The target is a LexA family protein from Coriobacteriia.

Target sequence: MRIAKSDIIEGEVLGADSRFPSNRIPVKGMPMGRVPLVGNTHAGKACLPEELDEFPEVEVPQFLIDRDPGSYGLEVDGDCMDRVCPPGMVAVVQPGVPANSGDVVVATIDGADSIMRRMTVINGDLILSPESHNPDHENMYIAAQDDRQVHVEHVAYFQSREAF

Starting minibinder sequence: RRDLYEFLKQLARGSDLDEGEVVEIAREAYRIMLERPVARLARRLFMLRASRLIERMEDPRAARELEEIYDRVMEMDEEDR

In silico complex, binder last:
């Protein structure tokens, strides 16, 4: 993808194809909203509800929330996608946006813990591929007739935590 | 329909729902979590979304009922951790 220099201010928004996860930082002055942030492994302990105004949130471009009010940030912990997202970044996940072949997705299979993968759809079969510098991660193949329950959620892009 | 992820999406849009409906959706999500294994992410999204709704609820009975469900889901999450 080529982005002209004049498109950097608008192009980050215009060039942010929902089918391609991006590590790009939103341009200054873009309307921002807040979504809940979910920690994956190092979140420690759940907070008691009496301190509700301290819920963790991240800022994301408002147009993502307008597209899907169920959008959330997922803390990335692990190296299965580290070619596109280093550990410690936040994936912006949109459950209400249909996932298509070629998307990065958060996948859950039969209620197991969620994994992050590149999804490819071929003749109704799913291939869930890591994009990692660690060669030990393997593709998962799920045939169309497989009776496992598979739930996938679209990842719009990756960003750093605001101020951490 | 007993799809946990549809209930989670409804809770994300909670301002479109009457507060009694919110409590019923949360109760159904909790029943699914009791009946079968669910991903930790799904449970944690429930907790975060329920917490935001509790903060905004005007009916004290609905808020208390949702807090009770939240506490039970939080206990599940602590047992996994």
């Amino acid at each position: 993808m080529r982005i002209a220099k004049s498109d950097i201010i608008e192009g980050e928004v215009l060039g942010a194809d929902s089918r391609f996860p991006s590590n790009r930082i939103p341009v200054k002055g873009m309307p921002m909203g807040r979504v809940p942030l979910v920690g994956n492994t190092h979140a420690g302990k759940a907070c008691l509800p009496e301190e509700l105004d301290e819920f963790p949130e991240v800022e994301v471009p408002q147009f993502l929330i307008d597209r899907d009010p169920g959008s959330y940030g997922l803390e990335v912990d692990g190296d299965c996608m580290d070619r596109v997202c280093p550990p410690g970044m936040v994936a912006v996940v949109q459950p209400g946006v249909p996932a298509n072949s070629g998307d990065v997705v958060v996948a859950t299979i039969d209620g197991a813990d969620s994994i992050m993968r590149r999804m490819t759809v071929i003749n109704g079969d799913l291939i869930l591929s890591p994009e990692s510098h660690n060669p030990d991660h393997e593709n998962m193949y799920i045939a169309a007739q497989d009776d496992r329950q598979v739930h996938v959620e679209h990842v719009a892009y990756f960003q750093s935590r605001e101020a951490f | 329909r007993r799809d946990l992820y549809e209930f989670l999406k409804q809770l994300a849009r909670g301002s479109d729902l009457d507060e009694g409906e919110v409590v019923e959706i949360a109760r159904e999500a909790y029943r699914i979590m009791l009946e079968r294994p669910v991903a930790r992410l799904a449970r944690r999204l429930f907790m975060l979304r329920a917490s935001r709704l509790i903060e905004r609820m005007e009916d004290p009975r609905a808020a208390r009922e949702l807090e009770e469900i939240y506490d039970r889901v939080m206990e599940m999450d602590e047992e996994d951790r």

All structures and binding changes described here are computed predictions, and none has been checked by measurement.

What happens when the binder takes on more positive charge through D16R, E55K and E78R? Asp16 has no steady target contact, Glu55 grazes the target's Leu52, Asp53 and Phe55, and Glu78 brushes its Ala46. The variant ranks better than the start and becomes the current lead. Lys55, on helix 3, now rests against target Asp53, and binder Arg52 gains a contact with target Pro36. Arg16 stays clear of the target, while Arg78 only skims its Pro49. Swapping an acid for a base beside an aspartate plausibly relieves repulsion, though the three substitutions share the credit.

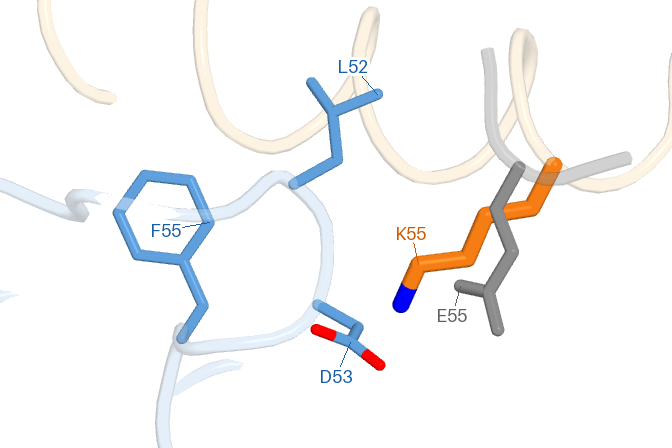
E55K beside target Leu52, Asp53 and Phe55, with the old side chain in gray, the new one in orange and the target's residues in blue. These views use one predicted model apiece and draw its polar contacts as dashes; the discussion ignores those that don't recur across predictions.

How does the current lead respond to L41M, R44W and R81F? Leu41 nestles among target Val38, Tyr72, Leu74 and Ser114. Arg44 hydrogen-bonds to the target backbone at Gly39 and Thr41, and Arg81 has no steady partner. The set is predicted to impair binding severely and is dropped. The binder shifts: Trp44 lies against target Val38, Gly39 and Leu48, Met41 loses target Val38, and binder Arg40 gives up its salt bridge to target Asp113. The bulky ring may be a poor replacement for arginine's hydrogen bonds.

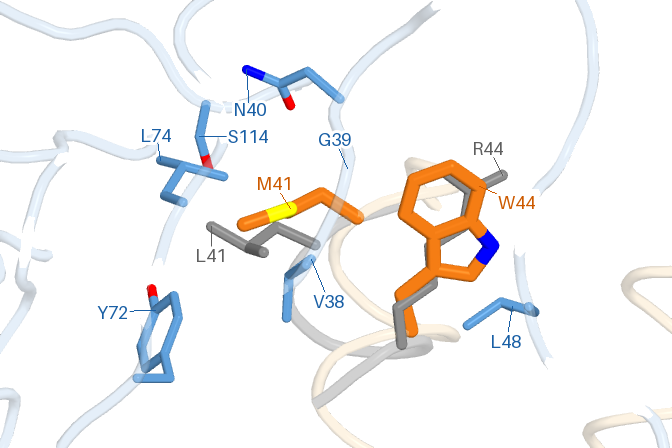
R44W and L41M with target Val38, Gly39, Leu48, Tyr72, Leu74 and Ser114.

What about V38A with L48R? The binder's Val38 grazes target Gly111, while its Leu48 sits against target Pro36, Val38 and Phe55. This step ranks far worse, and the binder can no longer be placed reliably. A likely cause is the cost of stripping water from a charged side chain to press it onto a nonpolar patch.

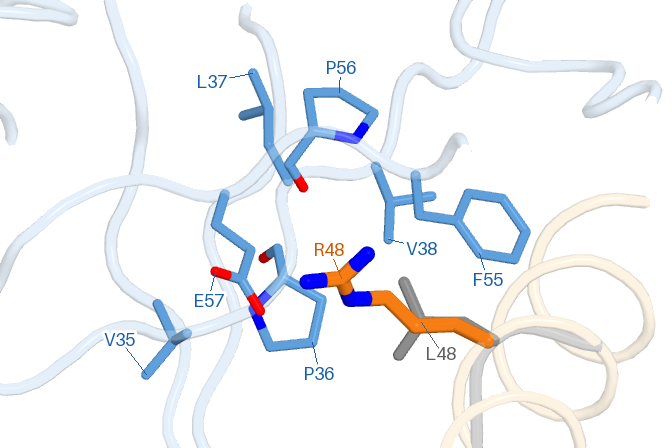
L48R overlaid on the earlier pose, near target Pro36, Val38 and Phe55.

How do A12F, L48K and D77H fare? Binder Leu48 covers that same patch, Ala12 skims target Pro69 and Gly70, and Asp77 brushes target Cys47 and Leu48. The modelled interface deteriorates sharply, with no dependable binding arrangement. Charge at position 48 is again a suspect, although a large ring at position 12 could also crowd the target.

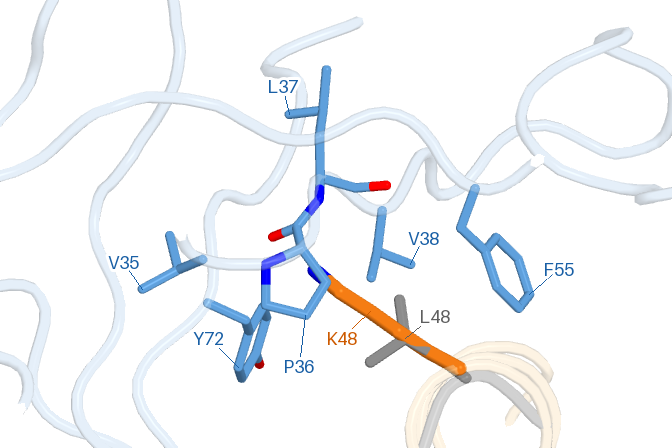
L48K superimposed on the earlier pose, with target Pro36, Val38, Phe55 and Tyr72.

What do R1N, Y5H and R44Q change? Arg1 hydrogen-bonds to target Gln149, Tyr5 leans on target His151, and Arg44 holds the target backbone at Gly39 and Thr41. Together they are expected to hurt. His5 adds a hydrogen bond to target His151, but Asn1 has no steady partner, and Gln44 settles against target Val38 and Ala43 without the backbone bonds. The lost arginine bonds probably outweigh the new one.

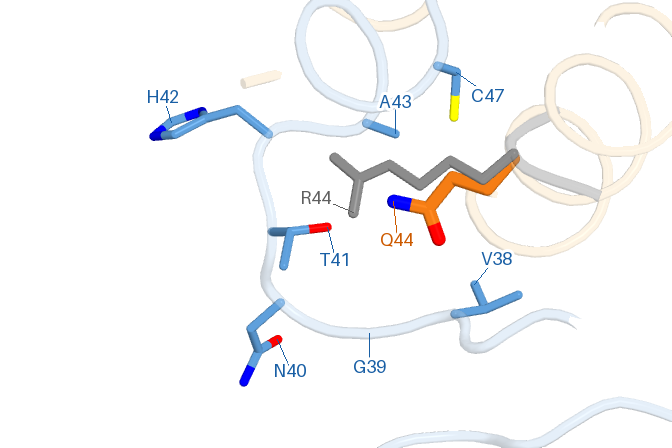
R44Q among target Val38, Gly39, Thr41 and Ala43.

Where do A39Y, R40H and L45W take the design? Ala39 sits lightly against target Thr108, Gly111, Ala112 and Ser114, Arg40 pairs with target Asp113, and Leu45 contacts target Val38 and Tyr72. The combination is predicted to destabilize the complex greatly, and no trustworthy pose emerges. Two large rings may overfill spaces suited to smaller residues, while histidine, usually neutral, is unlikely to preserve the salt bridge.

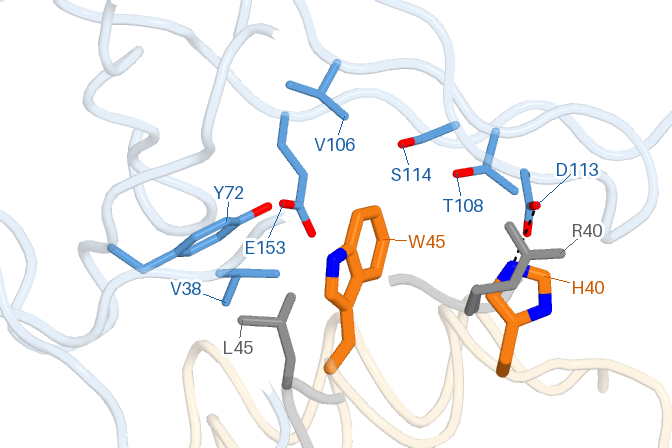
L45W and R40H with target Val38, Tyr72 and Asp113.

What comes of E6R, V38W and L41A? Glu6 has no steady contact, binder Val38 brushes target Gly111, and Leu41 fills the space by target Val38, Tyr72, Leu74 and Ser114. The result ranks far worse, leaving the binder's placement uncertain. Alanine probably leaves that space underfilled, though the added tryptophan could also interfere.

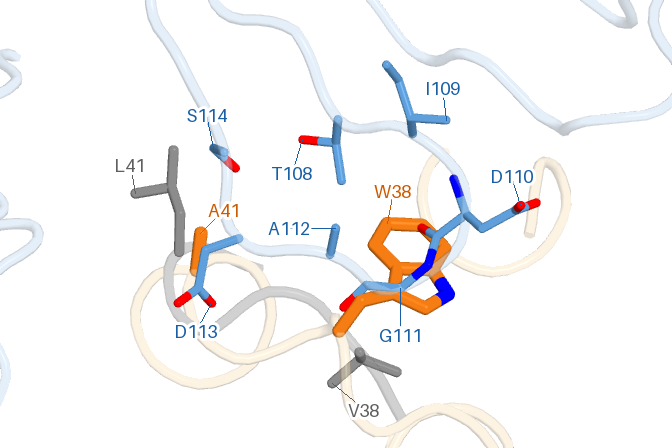
L41A and V38W laid over the earlier pose, near target Thr108, Gly111 and Ser114.

How do R44T, R49I and K55R affect helix 3? Arg44 bonds to the target backbone at Gly39 and Thr41, Arg49 does so at Gly70, and Lys55 touches target Asp53. These substitutions are expected to hurt badly, and the model finds no convincing way to seat the binder. Threonine is short and isoleucine's side chain cannot hydrogen-bond, so two backbone anchors may vanish at once.

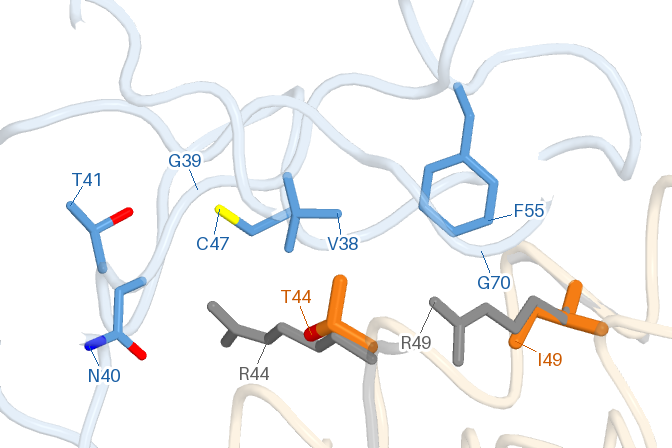
R44T and R49I mapped onto the earlier pose, with target Gly39, Thr41 and Gly70.

What is the effect of L48M with S51A? Binder Leu48 lies on target Pro36, Val38 and Phe55, while Ser51 only grazes target Leu52 and Phe55. The modelled interface improves, and this variant becomes the current lead. Met48 keeps leucine's partners and also reaches target Pro56, Ala51 settles against target Phe55, and binder Met47 picks up target Leu48. A longer, flexible nonpolar chain and the removal of a hydroxyl plausibly suit this greasy surface, although their contributions cannot be separated.

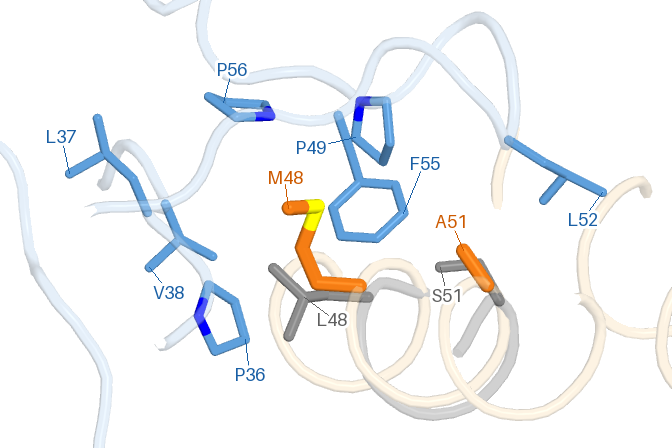
L48M and S51A with target Pro36, Val38, Leu52, Phe55 and Pro56.

What follows from A12N and D77L? Ala12 lies at the edge of target Pro69 and Gly70, and Asp77 now rests on target Leu48. The pair ranks far worse than the current lead and yields no reliable pose. The old contacts are too modest to explain this, but the earlier step that changed both positions also fared badly.

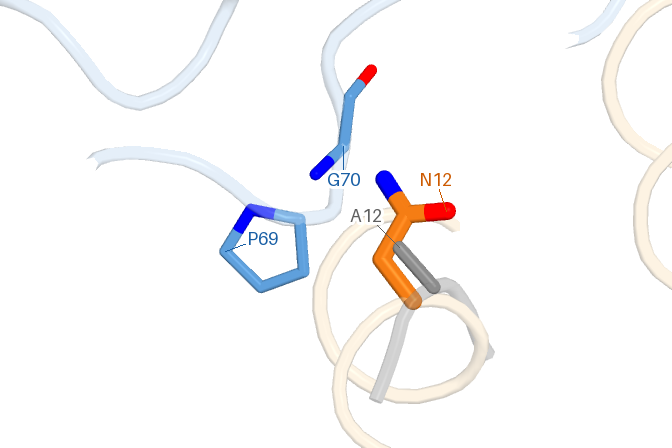
A12N placed on the earlier pose, beside target Pro69 and Gly70.

How does the interface take L41H and R52M? Leu41 touches target Val38, Tyr72, Leu74 and Ser114. Arg52 lies across target Pro36 and Phe55 and forms a salt bridge with target Glu57. The ranking is about the same, so the current lead stays. His41 hydrogen-bonds to target Tyr72 and Ser114 and still contacts Leu74, while Met52 keeps only target Phe55. Position 41 apparently accepts a polar ring that finds partners, and its new bonds might offset the lost salt bridge.

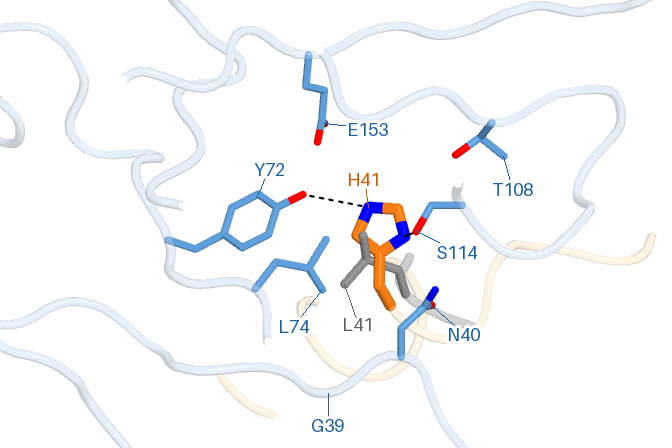
L41H among target Tyr72, Leu74, Thr108 and Ser114.

What do R13Q and E67R bring? Arg13 rests on target Pro69, and Glu67 skims target Leu52. Predicted binding is essentially unchanged, and neither is kept. Gln13 preserves the proline contact, suggesting that it needs no charge, and Arg67 remains on the fringe. Elsewhere, binder Tyr70 gains target Phe55, while binder Arg78 loses a salt bridge to target Glu50.

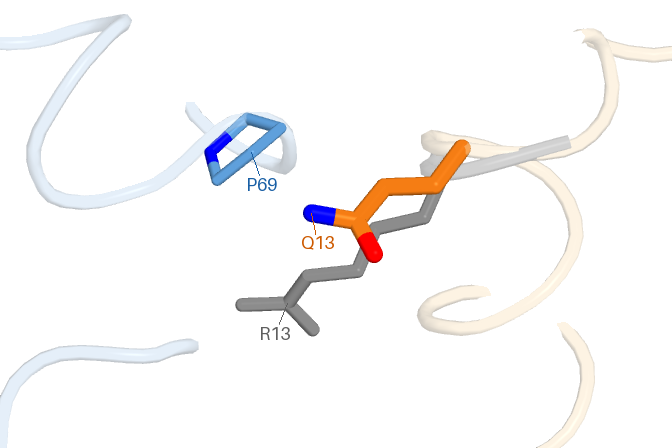
R13Q next to target Pro69.

What about R1S and R2L at the binder's amino terminus? Neither arginine has a steady target contact in the current lead. The variant ranks about level and is set aside. Ser1 and Leu2 find no partners either, which probably explains the indifference.

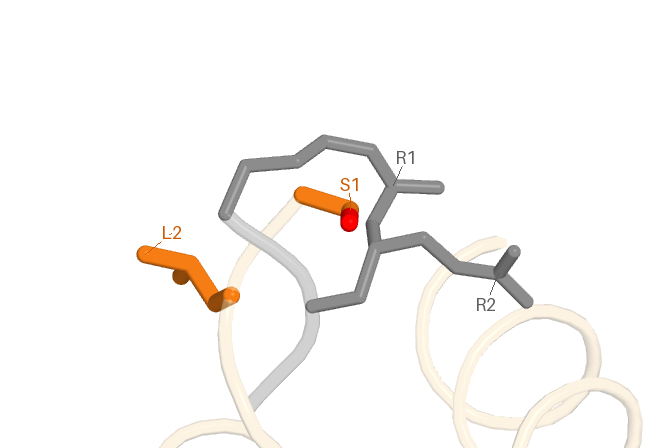
R2L and R1S, with no target residue close enough to be drawn.

How does R2L do alongside D71E? Both Arg2 and Asp71 lack a lasting contact with the target. The modelled interface is neither better nor worse, so the current lead stands. Leu2 and Glu71 also stay unengaged, consistent with positions that matter little to the interface.

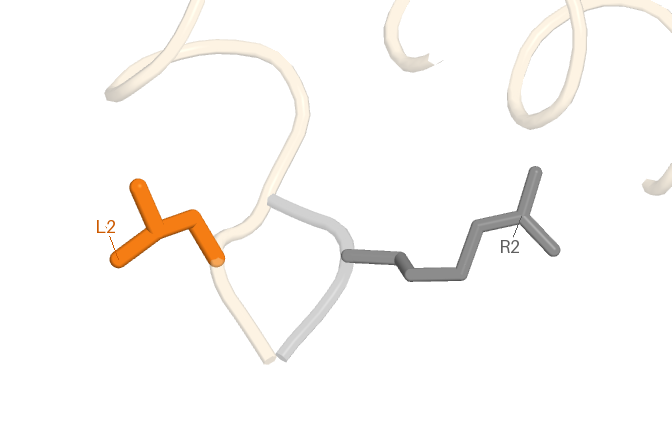
R2L, with no target residue near enough to show.

What happens with Y5W and A39E? Tyr5 contacts target His151, and Ala39 makes a backbone-to-backbone hydrogen bond with target Gly111. This step is predicted to destabilize the complex substantially. Trp5 spreads across target Thr108, His151 and Glu153, and Glu39 presses on target Thr108 and Gly111. However, the backbone bond disappears, and binder Leu41 loses target Leu74. The larger side chains may gain contacts at the expense of a close fit.

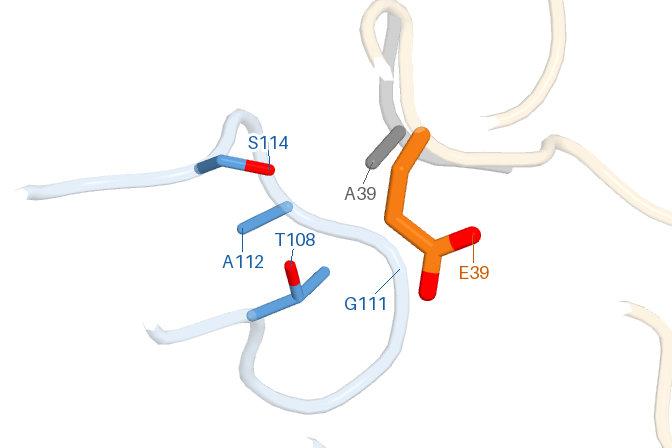
A39E with target Thr108, Gly111, Ala112 and Ser114.

How do two tyrosines, R40Y and K55Y, perform? Arg40 touches target Thr41 and His42 and pairs with target Asp113, while Lys55 now lies against target Phe55. They are predicted to impair binding heavily. The binder moves, Tyr40 merely brushes the target, and Tyr55 has no steady contact. Binder Leu41 and Arg44 lose partners too. Removing the salt bridge may unsettle this whole end of helix 3, though K55Y could contribute.

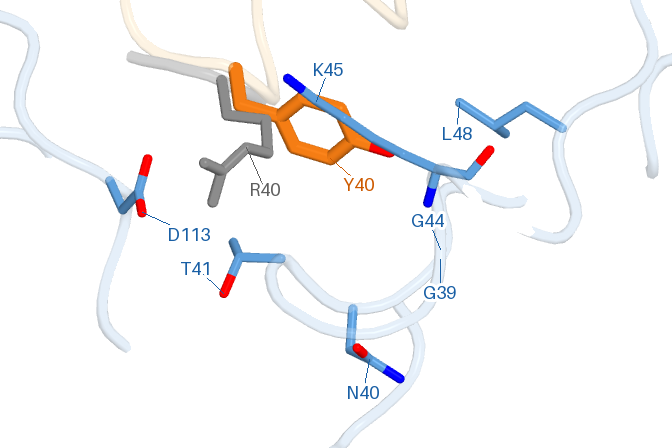
R40Y near target Gly39, Asn40, Thr41 and Asp113.

What results from Y5S, A39S and R52V? Tyr5 leans on target His151, Ala39 bonds to the backbone of target Gly111, and Arg52 engages target Pro36, Phe55 and Glu57. The design ranks far worse. Ser39 retains the backbone bond, but Ser5 hardly reaches the histidine, and Val52 has no steady partner. Lost packing at positions 5 and 52 seems a likelier cause than the salt bridge alone, which the Met52 variant also lacked.

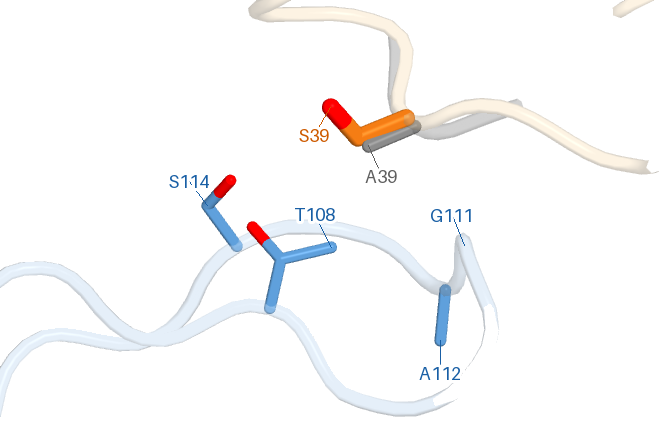
A39S beside target Thr108, Gly111, Ala112 and Ser114.

Where do R49F and R81Y leave things? Arg49 hydrogen-bonds to the backbone of target Gly70, and Arg81 grazes target His42. The modelled interface deteriorates, and the pair is not kept. Phe49 touches target Gly70 without bonding to it, Tyr81 meets target Ala43 and Gly44, and binder Arg44 loses its bond to target Thr41. The added aromatic packing apparently cannot repay the missing hydrogen bonds.

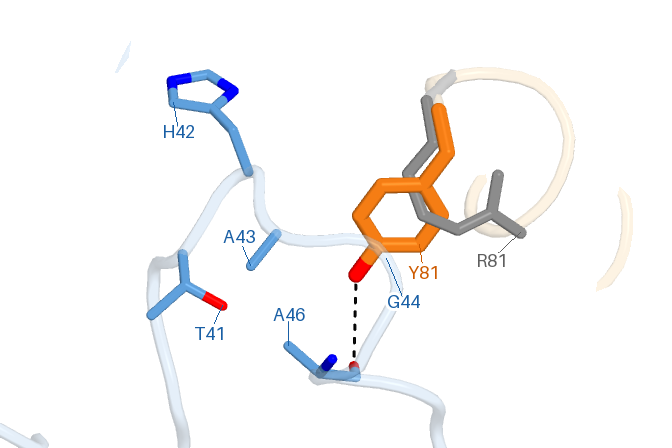
R81Y with target His42, Ala43 and Gly44.

The best design overall carries D16R, L48M, S51A, E55K and E78R. It ranks better than the start, and its interface is predicted with confidence.

Final sequence: RRDLYEFLKQLARGSRLDEGEVVEIAREAYRIMLERPVARLARRLFMMRAARLIKRMEDPRAARELEEIYDRVMEMDREDR

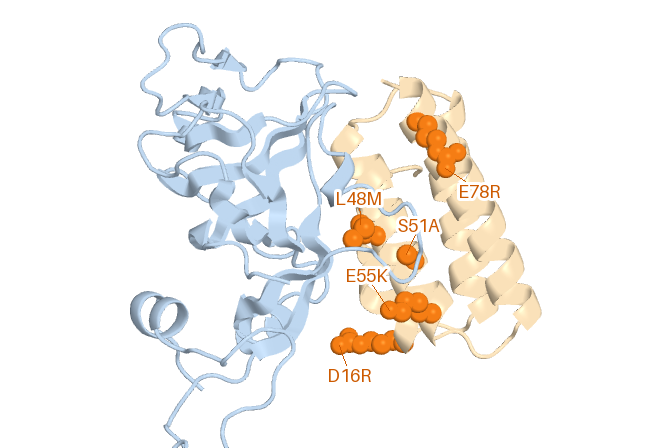
The final complex, with the target in pale blue, the binder in pale orange and the side chains that differ from the start as orange spheres.

The predictions favor a binder whose helix 3 lays nonpolar side chains across the target's Pro36, Val38, Phe55 and Tyr72. Binder Leu41, Leu45, Met48 and Ala51 form that core, with Met47 and Ile54 covering target Leu48 and Leu52. Histidine at position 41 and methionine at 52 are tolerated together, so both positions appear to need reach more than one exact chemistry.

Around the core, the models prefer arginine at binder positions 40, 44 and 49, the first pairing with target Asp113 and the others bonding to the target backbone. They also favor a small residue at 39 that keeps the backbone bond to target Gly111, tyrosine at 5 against target His151, and basic residues at 55 and 78 near the target's acidic Asp53 and Glu50. Binder positions 1, 2, 13, 67 and 71 look more forgiving.

Since every step combined substitutions, the warnings are inferences. The predictions argue against positive charge at binder position 48, sharply smaller side chains at 5, 41 or 52, extra bulk at 39 or 45, changing 12 and 77 together, and trading the anchoring arginines for residues that cannot make their bonds.